# Side-chain swaps in a nanobody against a cupin type-2 protein

The target is a cupin type-2 domain-containing protein from Bacteroidia.

Target sequence: MSVLKFTESTPEIVREGLERRIIHTPNLMTVIVSFSDGPWAEAEPYHSHVHEQTCYIASGEIIFYCEGEKEQHLQAGDMFAVPSGKKHTIRLLSQQARLIDNFNPIRQEFMK

Starting nanobody, numbered sequentially along the chain: QVQLQESGGGLVQAGGSLRLSCAASGGTFSEYAMGWFRQAPGKEREFVAASSSSGGRPYYADSVRGRFTISRDNAKNTVYLEMNSLKPEDTAVYYCAALDGMYNNVKKLEEYAFWGQGTQVTVSS

Folding the sequences together gives this model.
Amino acid sequence: MSVLKFTESTPEIVREGLERRIIHTPNLMTVIVSFSDGPWAEAEPYHSHVHEQTCYIASGEIIFYCEGEKEQHLQAGDMFAVPSGKKHTIRLLSQQARLIDNFNPIRQEFMK
Amino acid sequence: QVQLQESGGGLVQAGGSLRLSCAASGGTFSEYAMGWFRQAPGKEREFVAASSSSGGRPYYADSVRGRFTISRDNAKNTVYLEMNSLKPEDTAVYYCAALDGMYNNVKKLEEYAFWGQGTQVTVSS
Repeated sequence: MSVLKFTESTPEIVREGLERRIIHTPNLMTVIVSFSDGPWAEAEPYHSHVHEQTCYIASGEIIFYCEGEKEQHLQAGDMFAVPSGKKHTIRLLSQQARLIDNFNPIRQEFMK
Repeated sequence: QVQLQESGGGLVQAGGSLRLSCAASGGTFSEYAMGWFRQAPGKEREFVAASSSSGGRPYYADSVRGRFTISRDNAKNTVYLEMNSLKPEDTAVYYCAALDGMYNNVKKLEEYAFWGQGTQVTVSS
């Protein structure tokens, strides 16, 4: 599939309040992550993965945490990047948010 | 790298109870979502229960809801599955698994990176 039209797509419901939509080539993946369960009282636990990640905040407001760096307040229009294996997480400050995440290599575990 | 070891499996009569344990070593246990999956002979491995890393929220397959309880003890790096009202259909090898990620679906076995060796549960009629 080379095109994903947001309004015509069916998201995968990851959990209550979290949806994801995915498009990819063999080596590059874009994920639209939609949160609707905010605000969160605290950040999610740190996590890491071998995949390099960039993220664009399409809507909403978060605090971004990355190991060894000062926390950052981010809002619509802002971006972050995570090197391979680096622990990171977020805290959702708004009731809803949409994050556009990019991964290399692709997150194979998402493809089933 | 986290290593997982299940224990507590065995033979039990229908209507009985068992408690499975999964001890984790390596990594930071509190950062993982922990899941239980099972595989009956000739069947695909299927989701049973999971405890999220954030707040330990439980998730259950419909077939076990109300009968099984997942819990975790972060101080002991251990996740538990209390199985009550056991049925012959619950007979399977039960696997513990760990998942490190926040966008991940805790019900999908493909999203878990680390797996235990499994423990056999047999429910006789």

All structures and binding effects described here are predicted by computation, and none has been measured.

## Trial 1: Asn104Val

Asn104Val ranks far worse than the starting design, which serves as the baseline. Asn104, in the binder's CDR3 loop, rests against the target's Phe110, whereas the valine variant cannot be placed reliably. A branched, nonpolar side chain may suit this part of the loop poorly.

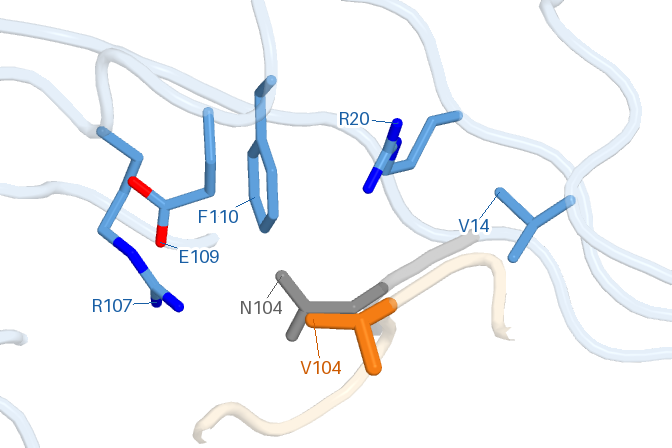
Asn104Val, with the old side chain in gray, the new one in orange and target residues, including Arg20 and Phe110, in blue. In every panel, a dashed line is a polar contact in that particular model; a bond that most other predictions lack is treated as absent in the text.

## Trial 2: Asn104Tyr

Predicted affinity falls sharply with Asn104Tyr. An aromatic ring could in principle extend asparagine's contact with target Phe110, but no dependable complex emerges. Valine and tyrosine may both lack the compact, polar shape this position needs.

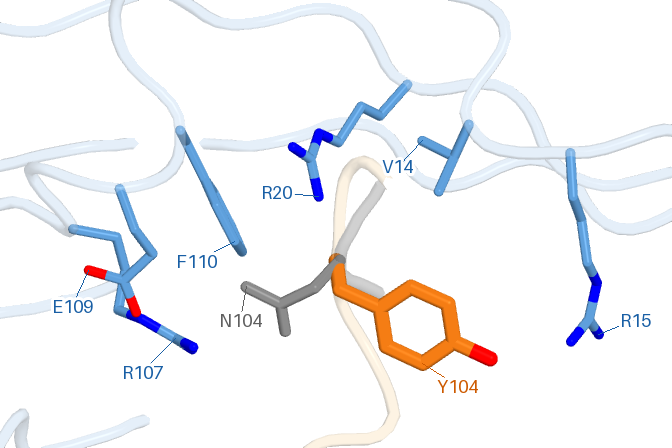
Asn104Tyr beside target Arg20, Arg107, Glu109 and Phe110.

## Trial 3: Asn105Val

Asn105Val is predicted to be strongly deleterious. In CDR3, Asn105 hydrogen-bonds to Glu12 and lies against Val14, both on a target strand. The variant's binding mode is uncertain, but valine's side chain cannot form that hydrogen bond, a plausible reason for the loss.

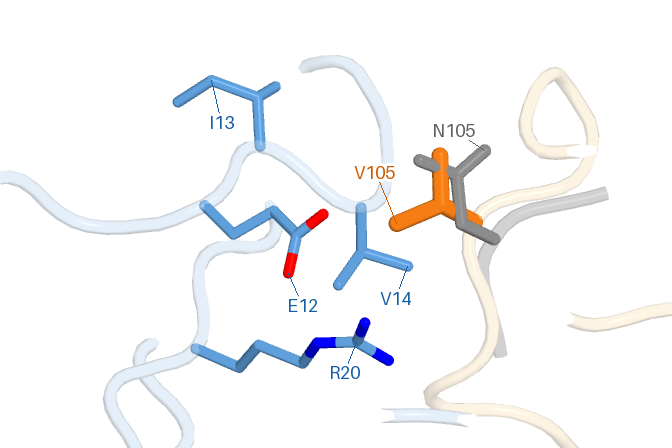
Asn105Val with target Glu12, Ile13 and Val14.

## Trial 4: Ser54Arg + Gly101Asp

Together, Ser54Arg + Gly101Asp are predicted to be about neutral, and neither is kept. In CDR2, Arg54 replaces serine's hydrogen bond to target Glu44 with a salt bridge and contacts target Trp40, but it approaches the like-charged target Arg15. In CDR3, Gly101 only grazes target His47, while the new aspartate pairs with target Arg107.

Elsewhere, binder Tyr59 gains contact with target Arg15, binder Glu31 loses target Tyr46 and Lys87, and binder Asp100 no longer rests against target His47. The gains and losses seem to cancel.

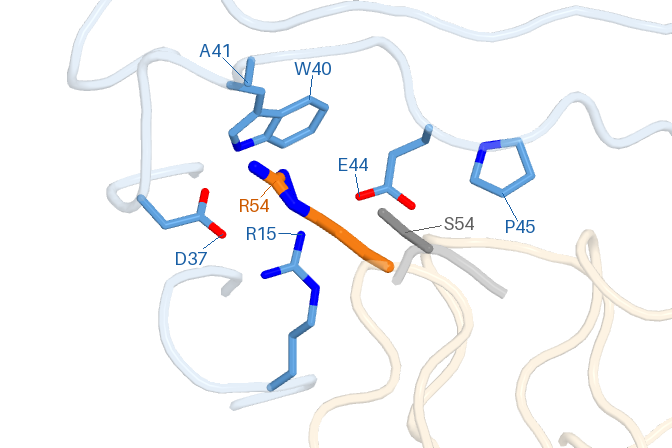
Ser54Arg near target Arg15, Trp40 and Glu44.

## Trial 5: Met102His

The Met102His variant is expected to be a much weaker binder. Met102 of CDR3 sits in a pocket formed by the target's Phe35, Trp40, Glu44, His47 and Ile90. Histidine yields no trustworthy placement, perhaps because a rigid, polar ring cannot follow this largely nonpolar surface as methionine does.

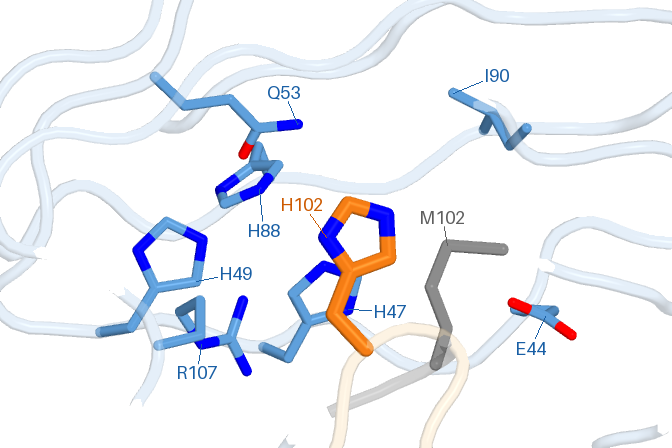
Met102His among target Glu44, His47, His88 and Ile90.

## Trial 6: Met102Lys

Met102Lys also ranks far worse. Methionine's contacts with target Phe35, Trp40 and Ile90 give way to an ill-defined complex. Lysine is similarly long and flexible, but its charge is costly to bury, which suggests that the pocket needs hydrophobic character as well as reach.

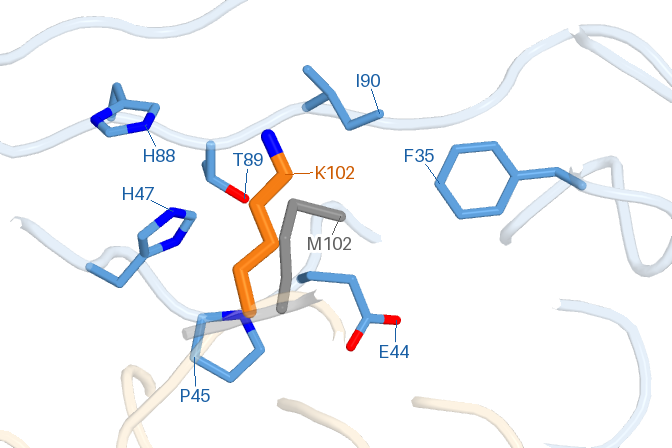
Met102Lys among target Phe35, Glu44, His47 and Ile90.

## Trial 7: Asp100Thr + Glu110Asn

With Asp100Thr + Glu110Asn, predicted affinity rises, and both CDR3 swaps enter the baseline. Asp100 contacts target His47 and hydrogen-bonds to the backbone of target Ser48, whereas threonine only brushes them. Asn110 stays against target Lys112 but gives up glutamate's salt bridge to it.

These reduced contacts do not explain the gain. Removing negative charge might help, but neither swap can be credited separately.

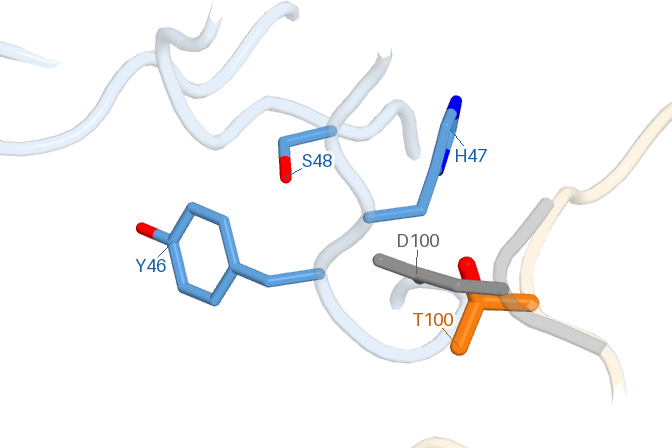
Asp100Thr beside target Tyr46, His47 and Ser48.

## Trial 8: Ser53Thr + Glu111Asn

Against the new baseline, Ser53Thr + Glu111Asn ranks far worse. Ser53 of CDR2 has only marginal contact with target Glu44 and Pro45. Glu111 of CDR3 forms a salt bridge with target Arg20 and touches target Glu109, although it lies near the like-charged target Glu12. The variant has no reliable orientation; losing the bridge may be responsible, but the threonine could also contribute.

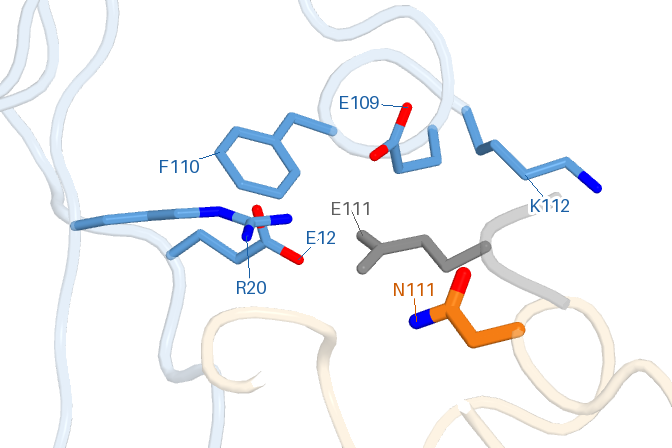
Glu111Asn with target Glu12, Arg20 and Glu109.

## Trial 9: Asn105Ile + Lys108Gly

Predicted affinity falls steeply for Asn105Ile + Lys108Gly. Both original CDR3 residues engage target Glu12, Asn105 by a hydrogen bond and Lys108 by a salt bridge. The resulting complex is uncertain, and losing both links probably outweighs any relief of repulsion between Lys108 and target Arg20.

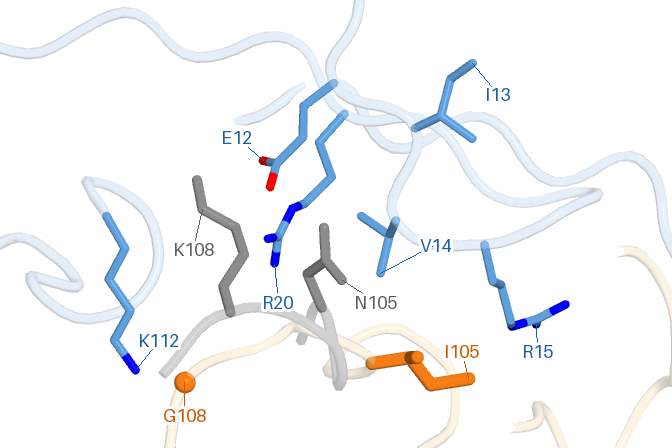
Asn105Ile + Lys108Gly near target Glu12, Val14 and Arg20.

## Trial 10: Asn104Gly

Asn104Gly is predicted to be highly deleterious. In this baseline, Asn104 merely skims the target's Val14, Arg20, Arg107, Glu109 and Phe110, so direct contacts hardly explain why the variant lacks a credible placement. Since valine, tyrosine and glycine all fare badly, asparagine may help maintain the shape of CDR3.

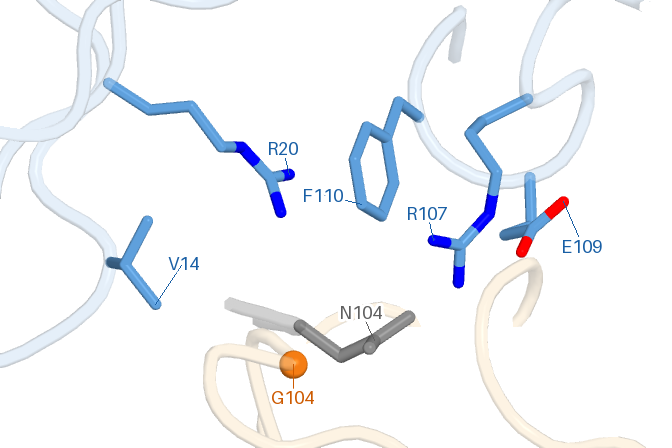
Asn104Gly with target Val14, Arg20 and Phe110.

## Trial 11: Gly101Ser + Asn110Trp

Gly101Ser + Asn110Trp is expected to give a far weaker binder. In the baseline, Gly101 lightly touches target His47 and Asn110 lies against target Lys112, while the variant's contacts cannot be assigned with confidence. Both swaps add bulk to CDR3, and either could disturb its fit.

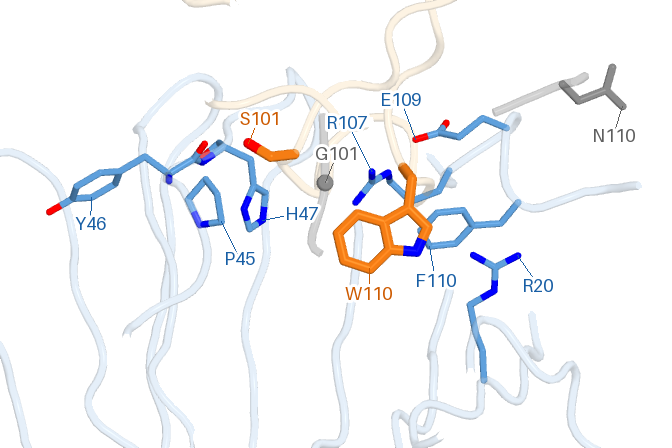
Gly101Ser + Asn110Trp, overlaid on the earlier design's pose, with target His47, Arg107 and Glu109.

## Trial 12: Glu31Asp + Glu111Pro

The pair Glu31Asp + Glu111Pro ranks far worse. Glu31, in CDR1, forms a salt bridge with target Lys87, and binder Glu111 forms one with target Arg20. No convincing complex is modelled after the swaps. Aspartate has less reach, while proline removes a charge and constrains the backbone, but this trial cannot separate the effects.

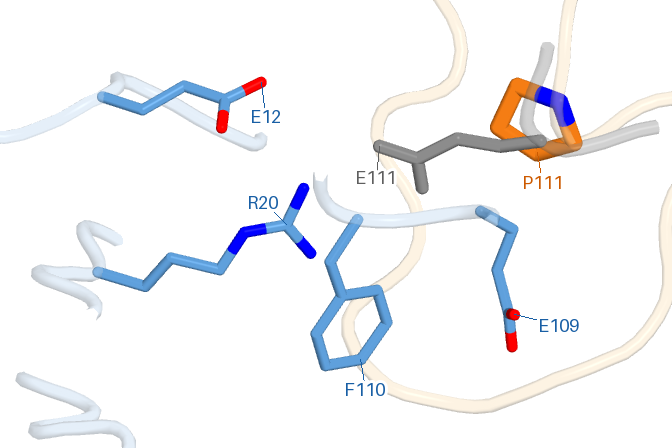
Glu111Pro beside target Glu12, Arg20 and Glu109.

## Trial 13: Met102Val + Asn105Ile

Met102Val + Asn105Ile brings a large fall in predicted affinity. Binder Met102 reaches into the pocket at target Phe35 and Trp40, and binder Asn105 bonds to target Glu12. The variant's position is unresolved, but valine is probably too short for the pocket, and isoleucine's side chain cannot hydrogen-bond.

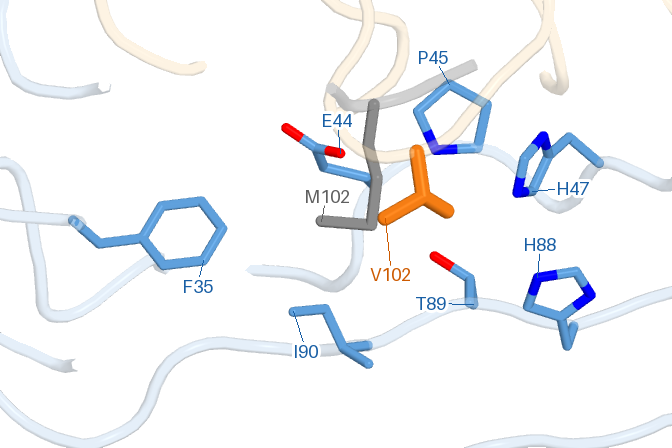
Met102Val among target Phe35, His47 and Ile90.

## Trial 14: Glu31Val

Glu31Val is predicted to be severely deleterious. The swap removes the acidic group that pairs with target Lys87 and leaves the binding mode in doubt. A nonpolar, branched side chain appears poorly matched to this charged neighbour.

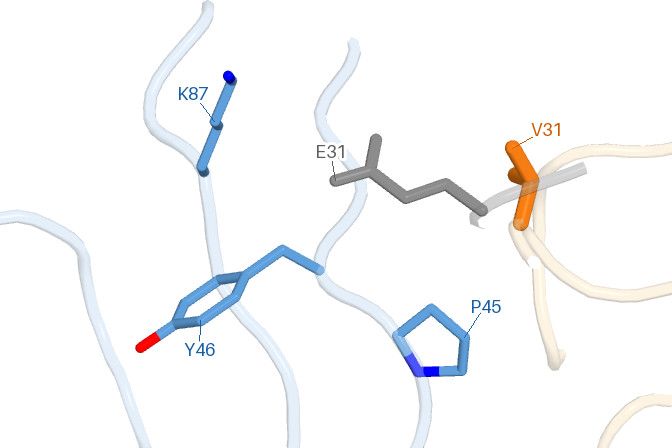
Glu31Val with target Pro45, Tyr46 and Lys87.

## Trial 15: Glu31Asp

Glu31Asp alone ranks about level with the baseline, which keeps glutamate. The shorter aspartate loses the salt bridge to target Lys87 and settles against target Pro45, while binder Glu111 gains contact with target Phe110. The bridge itself therefore seems dispensable. This result also points to Glu111Pro as the likely main liability in trial 12.

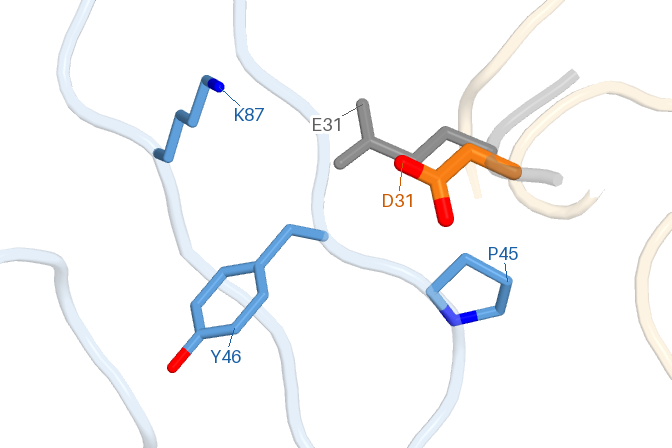
Glu31Asp beside target Pro45, Tyr46 and Lys87.

## Trial 16: Tyr59Asp + Asn105Trp

A much weaker binder is expected from Tyr59Asp + Asn105Trp. Tyr59 of CDR2 leans against target Arg15, and binder Asn105 engages target Glu12 and Val14. The new contacts are too uncertain to interpret. Losing the tyrosine ring, losing asparagine's hydrogen bond or crowding the strand with tryptophan could each play a part.

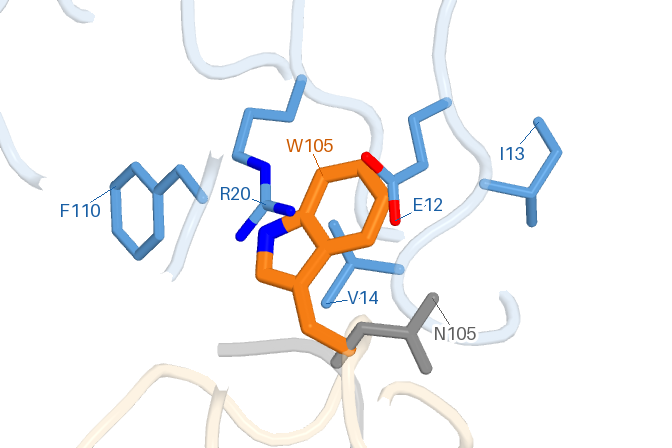
Asn105Trp, overlaid on the earlier design's pose, with target Glu12, Val14 and Arg20.

## Trial 17: Glu31Ser

Predicted affinity falls with Glu31Ser, though less than with valine. Like aspartate, serine exchanges the salt bridge to target Lys87 for contact with target Pro45, so that exchange does not explain why only aspartate is tolerated. The series suggests that negative charge helps even without a direct bridge, and that a polar residue is preferable to a nonpolar one.

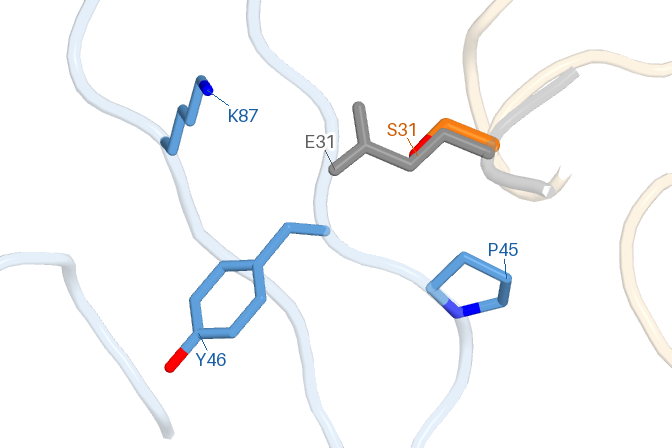
Glu31Ser near target Pro45, Tyr46 and Lys87.

## Trial 18: Tyr103Gln + Glu111Arg

Tyr103Gln + Glu111Arg ranks far worse than the baseline. Tyr103 of CDR3 nestles against the target's Val33, Phe35, Asp101 and Phe103, hydrogen-bonding to that aspartate and, through its backbone, to target Arg20. The variant cannot be positioned with any assurance. Glutamine lacks the aromatic surface, and Arg111 puts a positive charge where glutamate pairs with target Arg20; either could account for the loss.

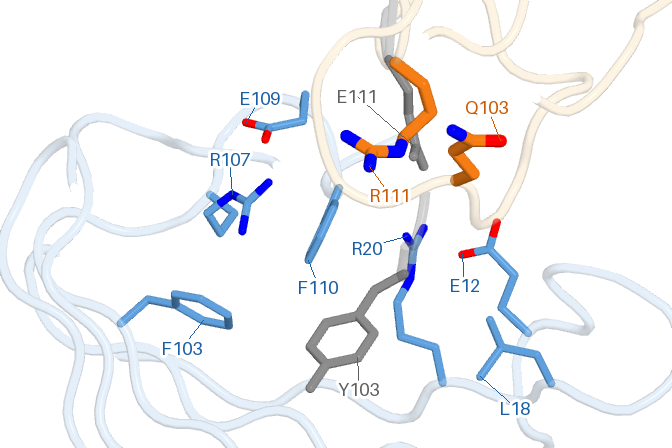
Tyr103Gln + Glu111Arg, overlaid on the earlier design's pose, with target Glu12, Arg20 and Phe103.

## Trial 19: Thr100Asn

Thr100Asn is predicted to be beneficial and joins the baseline. Where threonine scarcely reaches target His47 and Ser48, asparagine lies against His47 and hydrogen-bonds to the backbones of target Tyr46 and Ser48. Its amide can both donate and accept hydrogen bonds, which probably suits this target loop.

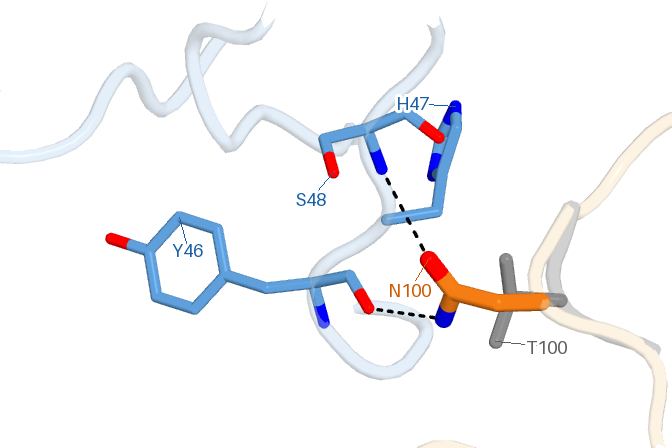
Thr100Asn beside target Tyr46, His47 and Ser48.

## Asp100Asn + Glu110Asn and the target's preferences

The best design overall carries Asp100Asn + Glu110Asn relative to the starting nanobody. It ranks far better than the start, and its interface is predicted with moderate confidence.

Final sequence: QVQLQESGGGLVQAGGSLRLSCAASGGTFSEYAMGWFRQAPGKEREFVAASSSSGGRPYYADSVRGRFTISRDNAKNTVYLEMNSLKPEDTAVYYCAALNGMYNNVKKLNEYAFWGQGTQVTVSS

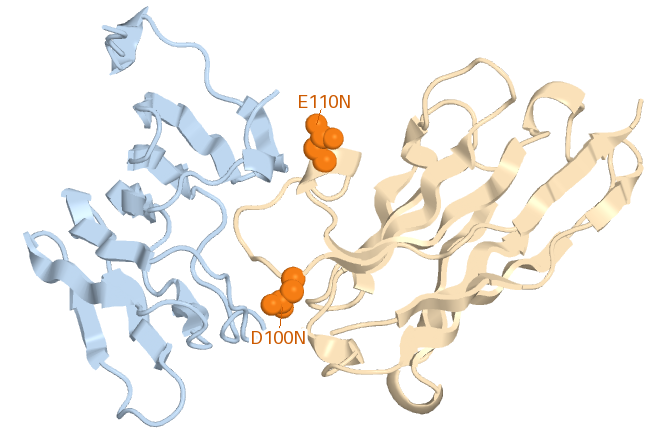
The final complex, with the target in pale blue, the binder in pale orange and the Asp100Asn + Glu110Asn side chains as orange spheres.

The predictions favor an interface carried mainly by CDR3. Binder position 102 calls for a long, nonpolar side chain, methionine, in the pocket around target Phe35, Trp40 and Ile90. Binder Tyr103 supplies aromatic contact and hydrogen bonds beside it, although it is never swapped alone. Asparagine is preferred at binder position 100 for the target backbone at Tyr46 and Ser48, at 105 for target Glu12, and at 104 possibly for loop shape. Asn110 is compatible, but its own contribution is unknown.

Around this core, the predictions favor complementary charges: an acidic residue at binder position 31 near target Lys87 and, judging from paired swaps only, binder Lys108 opposite target Glu12 and binder Glu111 opposite target Arg20. They argue against polar or charged residues at binder position 102, hydrophobic residues at 105, replacing Asn104, and removing the negative charge at 31 or 111.